Biochemist: The target is a type II toxin-antitoxin system RelE/ParE family toxin from Parasutterella: MDKVKTSLIEAEKGSQLFEIEFANQKALDELVMLPTAIRAKCFYLLERMKVDGPNLGEPFTKKIAGTGSLFEIRAKALEGIGRCIYCVCVQKRIVILHSFVKKTQKTPAKNLEIALKRYKEFINDNY

The starting design is a 75-residue minibinder: MDYEKRFSDPSSFFDMFLDLIELIKQVEENGGSEEEKEEAKEMFEFFFEQFKKIFKKMSEEERLRVYIRIKEKLR

A model of the two together, with the target as the first chain:
């Protein structure tokens, strides 16, 4: 099986298509349970990332300093500010790790710890 | 159940599209800024284009269910 040839064919058909995965059921549940307007913006940005790539740039996405591998979606809506922490894996995979509503201007360190834990678990489970 | 198939299932994608319709109503009712209105329009156009791709793959029965849900939401 020619993995490189298959990947080129898929990329040509999809024109830089990425796929969205969730690290686990909790990560999916968190996104679905976001308030409606925040959820709508998150889904919109995820759909754009499938086509335009995972780094949409400010104000929509931002690399999380000190992590090397993690990014966050920023979804500002009437209900508040939603955050979705994700990573980009090989083969054009975007993995959603943790979603929450930011109640303050600072992102609590606990949310980053949750995302990092799920990242490590996801990587280990796939090997 | 719906949660597990949200991005790959036509019914779940339709639920996301309904969320967008609600966001658009909120922007219009709350007198959103010109930037918010333009963003909502861009979001709608993008989602609608993706919806058309999914809709073409639906069976006639799935399409009917979507039409019924749309009519119920719009009343």
């Amino acid at each position: 099986m020619d993995k490189v040839k298959t990947s080129l064919i898929e990329a040509e058909k999809g024109s830089q298509l990425f796929e969205i995965e969730f690290a686990n059921q909790k990560a999916l549940d968190e996104l679905v349970m976001l308030p409606t307007a925040i959820r709508a913006k998150c889904f919109y940005l995820l759909e754009r990332m499938k086509v335009d790539g995972p780094n949409l740039g400010e104000p929509f996405t931002k690399k999380i300093a000190g992590t090397g591998s993690l990014f966050e979606i920023r979804a500002k809506a009437l209900e508040g500010i939603g955050r979705c922490i994700y990573c980009v894996c090989v083969q054009k995979r975007i993995v959603i790790l943790h979603s929450f509503v930011k109640k303050t201007q600072k992102t609590p360190a606990k949310n980053l710890e949750i995302a990092l834990k799920r990242y490590k678990e996801f990587i280990n489970d796939n090997y | 159940m719906d949660y597990e198939k949200r991005f790959s299932d036509p019914s779940s994608f339709f639920d996301m599209f309904l969320d967008l319709i609600e966001l658009i109503k909120q922007v219009e009712e709350n007198g959103g800024s010109e930037e918010e209105k333009e963003e909502a329009k861009e979001m709608f156009e993008f989602f609608f284009e993706q919806f058309k791709k999914i809709f073409k793959k639906m069976s006639e029965e799935e399409r009917l269910r979507v039409y019924i849900r749309i009519k119920e939401k719009l009343r």

Where do they meet?

Structural biologist: Mainly along a target helix displaying Ala40, Phe43 and Tyr44 among charged Arg39, Lys41 and Glu47. The binder covers it with two helices, while its N-terminal loop reaches target Phe22 on a nearby strand. All structures and outcomes here are computed predictions, unverified by measurement.

Biochemist: Is binding gained or reduced by mutating binder Asp19 to Phe?

Structural biologist: Reduced, in the prediction. Asp19, in helix 1, touches target Thr36 and Ala40 and forms a salt bridge with Arg39. Phenylalanine cannot pair charges, which may explain why this candidate has no reliable placement.

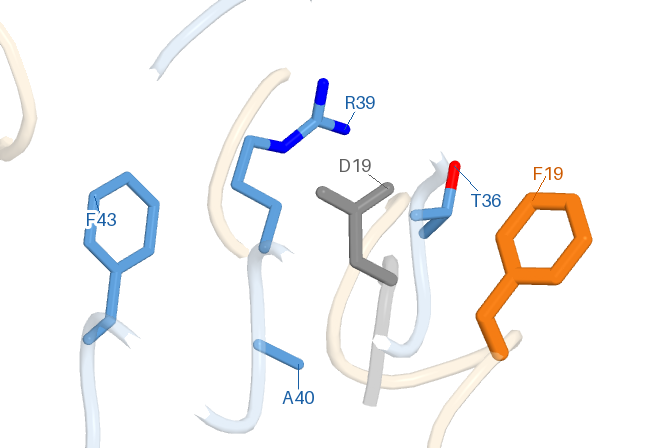
Asp19 to Phe near target Arg39 and Ala40, with the old side chain gray, the new orange and target residues blue. These views use one predicted model apiece and draw its polar contacts as dashes; the description keeps to bonds found in a majority of the models.

Biochemist: Is it true that Tyr3 to Phe with Glu4 to Gln would leave binding unaffected?

Structural biologist: Yes, predicted binding is essentially unaffected. The loop's ring moves from target Val32 to Phe22, Asn24, Gln25 and Leu28. Gln4 hydrogen-bonds to target Phe22's backbone, where Glu4 has no lasting partner. These contacts bring no evident benefit, so the parent sequence stays.

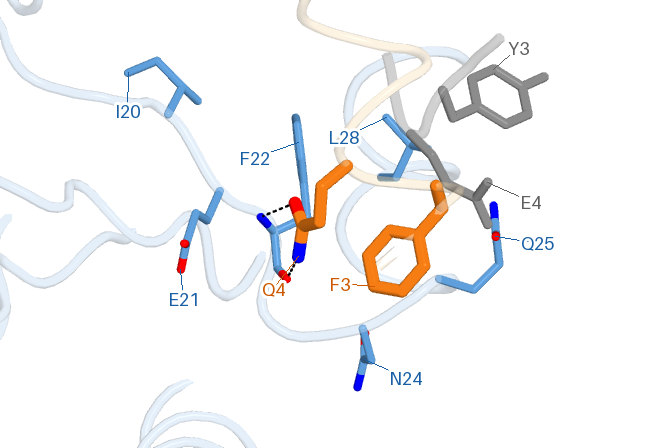
Tyr3 to Phe and Glu4 to Gln near target Phe22 and Leu28, in the new pose.

Biochemist: Should Asp19 to Thr with Phe46 to Glu be avoided?

Structural biologist: Yes, predicted binding drops, and the placement becomes uncertain. The bridge to target Arg39 is forfeited, and helix 2 swaps a ring lying against target Tyr44, Glu47 and Arg48 for an acid that Glu47 could repel. Either mutation could be responsible.

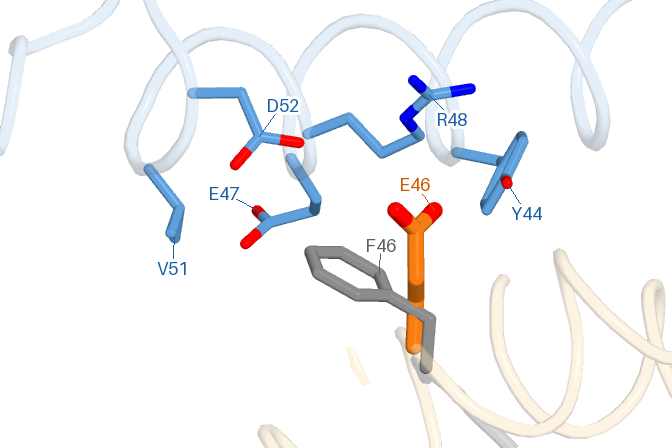
Phe46 to Glu near target Tyr44, Glu47 and Arg48, on the earlier pose.

Biochemist: Is Met16 to Arg with Asp19 to Phe bad news?

Structural biologist: No, good news: predicted binding rises, making this the parent sequence. The binder shifts, and Phe19 lies against target Thr36, Arg39, Ala40 and Phe43. Arg16, in helix 1, keeps methionine's contact with target Phe43 and adds a salt bridge to Glu47, despite nearby Lys50. Since Phe19 alone fares worse, arginine makes the difference, plausibly through that bridge.

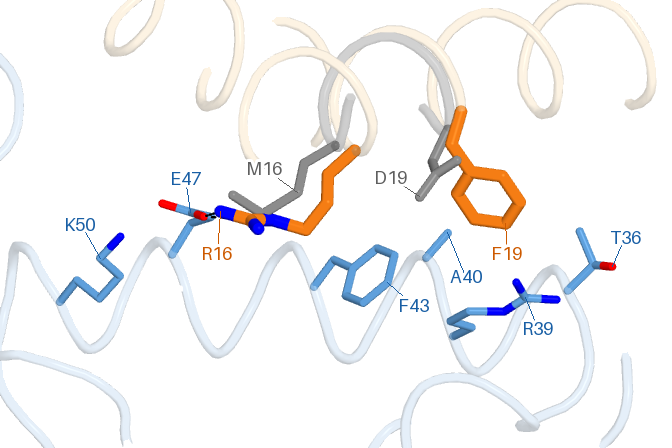
Met16 to Arg and Asp19 to Phe near target Arg39, Phe43 and Glu47, in the new pose.

Biochemist: Does Phe46 to Tyr with Glu62 to Pro make the binder stick better?

Structural biologist: No, computed binding worsens. Tyr46 keeps most of phenylalanine's contacts but loses target Val51. Pro62 touches target Val4 and Ser7, gives up the hydrogen bond to Ser7, and might strain binder helix 3. Neither is kept.

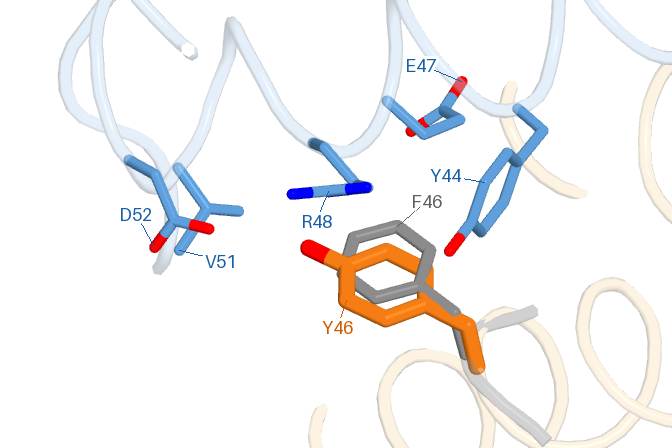
Phe46 to Tyr near target Tyr44, Arg48 and Val51.

Biochemist: Does Glu62 to Ser weaken the interaction?

Structural biologist: No, the modelled interaction is essentially unaffected, and Glu62 stays. Serine also loses the bond to target Ser7, so that bond seems dispensable, suggesting the previous candidate suffers from tyrosine or from proline itself.

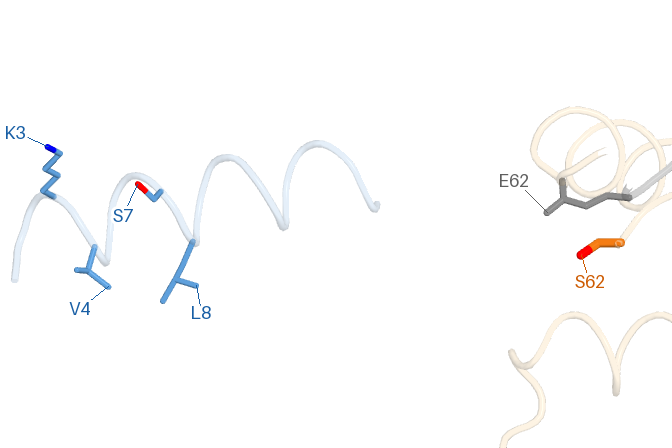
Glu62 to Ser near target Val4 and Ser7.

Biochemist: Is binding gained or reduced with Arg6 to Phe?

Structural biologist: Gained, by a large predicted margin. In the loop, arginine only grazes target Gln25 and Leu28, whereas phenylalanine nestles against Phe22, Leu28 and Phe43, probably burying that hydrophobic patch. The binder shifts, and its Met1 and Tyr3 gain backbone hydrogen bonds with target Gln25. Phe6 joins the parent sequence.

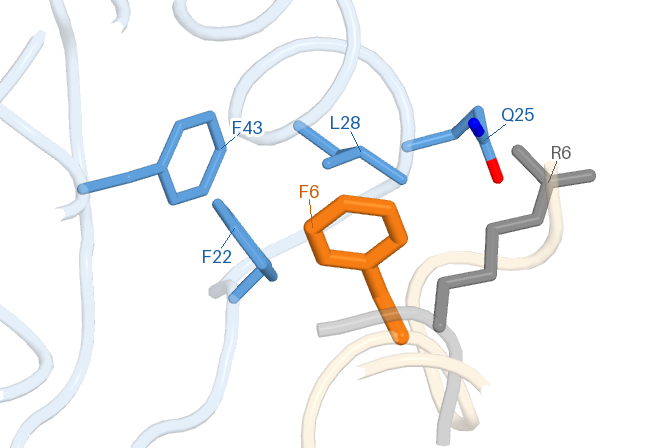
Arg6 to Phe near target Phe22, Leu28 and Phe43.

Biochemist: Would Arg16 to Gln leave binding unaffected?

Structural biologist: No, predicted binding drops sharply, with no dependable arrangement. Shorter, neutral glutamine cannot form the salt bridge to target Glu47, suggesting that this pairing anchors the design.

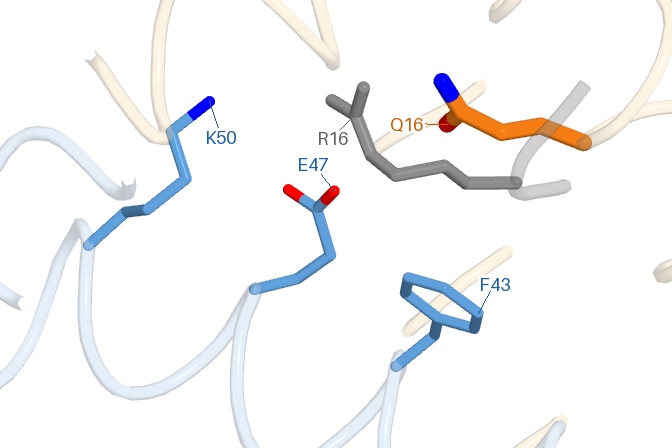
Arg16 to Gln near target Phe43 and Glu47, on the earlier pose.

Biochemist: Should Arg16 to Asn with Met43 to Val be avoided?

Structural biologist: Yes, expected binding falls steeply, and the docking is unresolved. Losing arginine may suffice, although replacing Met43, which touches target Tyr44 from helix 2, could contribute.

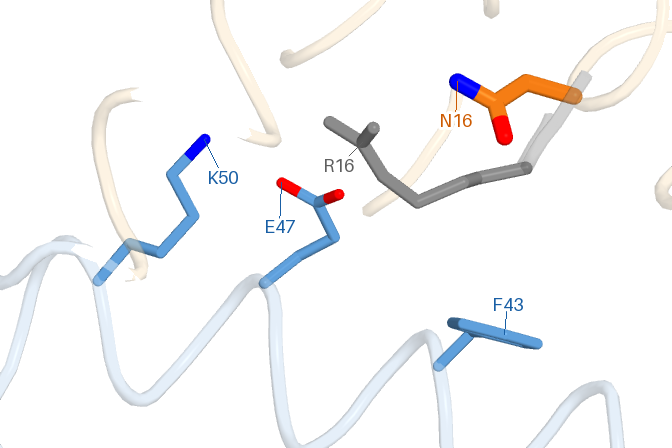
Arg16 to Asn near target Glu47 and Lys50, on the earlier pose.

Biochemist: Is Glu22 to Asp with Glu39 to Met bad news?

Structural biologist: Yes, predicted binding suffers. In helix 1, shorter Asp22 loses target Thr36 and the salt bridge to Arg39. In helix 2, Met39 still touches target Lys41 but cannot pair with its charge. Either loss may matter, and both glutamates stay.

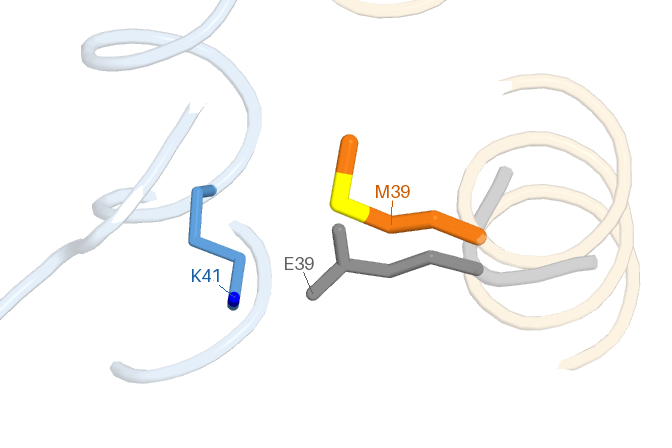
Glu39 to Met beside target Lys41.

Biochemist: Does Phe7 to Met with Phe46 to Glu make the binder stick better?

Structural biologist: No, computed binding is far worse, without a convincing placement. Loop residue Phe7 normally contacts target Ile20, Phe22, Phe43, Leu46 and Lys50. That packing could suffer, and Glu46 again puts an acid near target Glu47, but this candidate cannot separate the two.

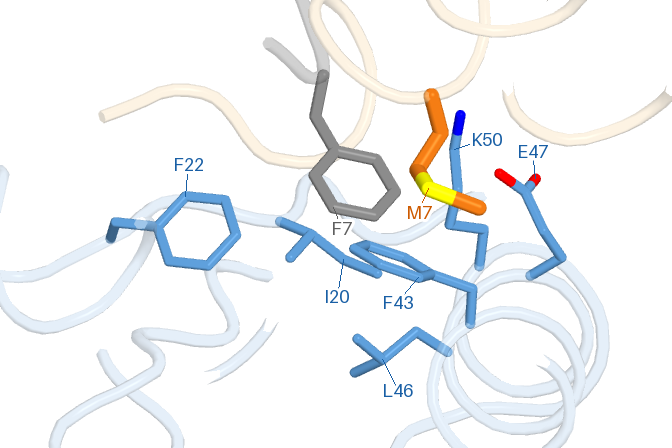
Phe7 to Met near target Ile20, Phe22 and Leu46, on the earlier pose.

Biochemist: Does Phe19 to Ile with Gln50 to Met weaken the interaction?

Structural biologist: Yes, the predicted interaction weakens greatly. Ile19 keeps target Arg39 and Phe43 but trades Val32 for Ala40, while Met50, in helix 2, loses a glancing contact with target Val51. Binder Glu22's salt bridge and Tyr3's hydrogen bond also vanish. Branched isoleucine may substitute poorly for a flat ring, though neither mutation is isolated.

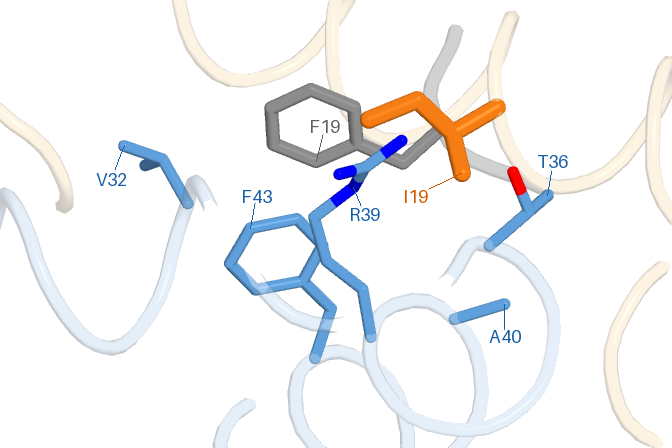
Phe19 to Ile near target Val32, Arg39 and Phe43.

Biochemist: Is binding gained or reduced with Phe6 to Tyr and Arg16 to Tyr?

Structural biologist: Greatly reduced in the model, which finds no trustworthy arrangement. Tyr6 would bring a hydroxyl to a hydrophobic patch, but losing the bridge to target Glu47 could explain the result alone.

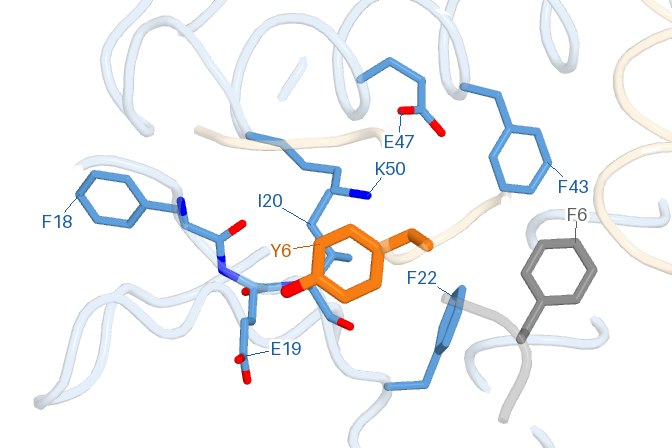
Phe6 to Tyr near target Phe22 and Phe43, on the earlier pose.

Biochemist: Is it true that Arg16 to Glu with Glu22 to Gln would leave binding unaffected?

Structural biologist: No, predicted binding plunges, leaving the placement unclear. Both mutations remove salt bridges, to target Glu47 and Arg39 respectively, and binder Glu16 probably adds repulsion. The parent sequence stands.

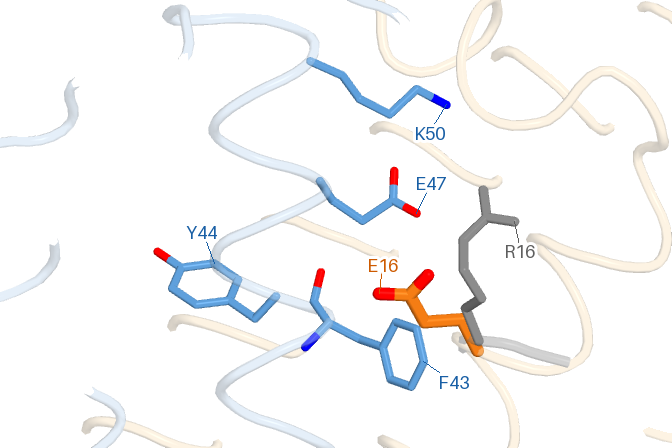
Arg16 to Glu near target Glu47 and Lys50, on the earlier pose.

Biochemist: Should Phe7 to Met with Leu23 to Tyr be avoided?

Structural biologist: No, it boosts predicted binding, and both enter the parent sequence. Flexible Met7 preserves the hydrophobic contacts and makes a backbone hydrogen bond with target Lys50. Larger Tyr23, in helix 1, keeps target Ala37 and Ala40 and adds Lys41. Neither earns sole credit, but methionine's acceptability here points toward Glu46 as the earlier problem.

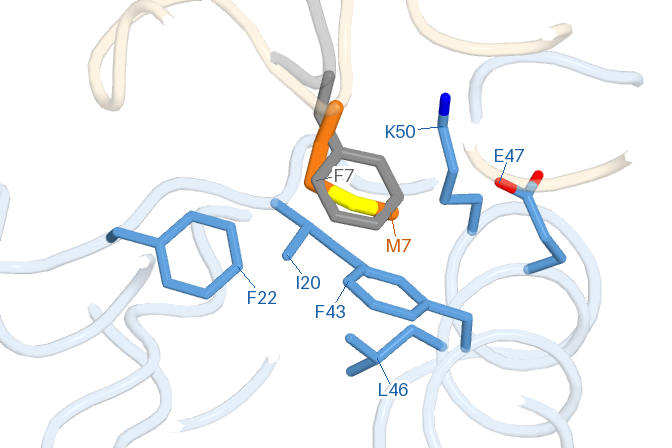
Phe7 to Met near target Phe22, Leu46 and Lys50.

Biochemist: Is Phe19 to Ser with Tyr23 to Phe bad news?

Structural biologist: Yes, modelled binding suffers badly. Ser19 hydrogen-bonds to target Arg39 but abandons Val32 and Phe43, while Phe23 trades target Ala40 for Ala77. The binder shifts, and its Met1 loses the bond to target Gln25. Losing the ring at 19 is a plausible cause, though not isolated.

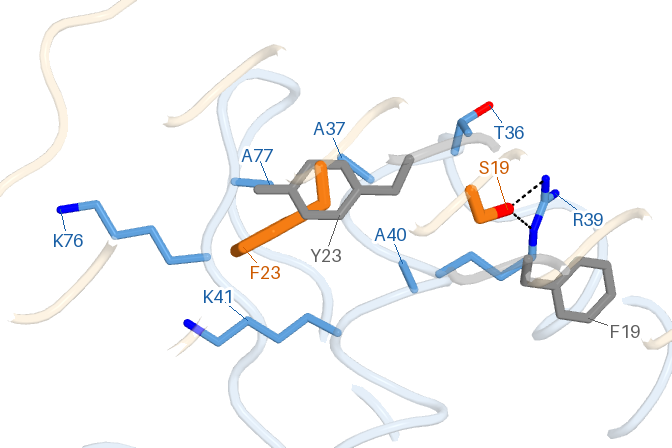
Phe19 to Ser and Tyr23 to Phe near target Arg39, Ala40 and Ala77.

Biochemist: Which design is best overall?

Structural biologist: The one carrying Phe6, Met7, Arg16, Phe19 and Tyr23, predicted to bind far better than the start: MDYEKFMSDPSSFFDRFLFLIEYIKQVEENGGSEEEKEEAKEMFEFFFEQFKKIFKKMSEEERLRVYIRIKEKLR

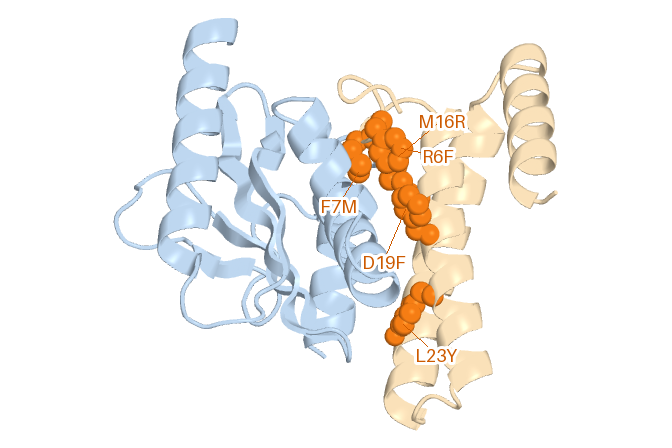
The final complex, target pale blue and binder pale orange, with mutated side chains as orange spheres.

Biochemist: What does this target want from a binder?

Structural biologist: The predictions favor hydrophobic coverage of target Phe22, Leu28 and Phe43, using phenylalanine at binder positions 6 and 19 and methionine or phenylalanine at 7. They favor binder Arg16 paired with target Glu47 and, less certainly, glutamates at 22 and 39 facing target Arg39 and Lys41. Binder Tyr23 and Phe46 extend the packing along the target helix.

Above all, they argue against giving up Arg16. Paired mutations also caution against an acid at binder position 46 or a smaller, nonaromatic replacement for Phe19.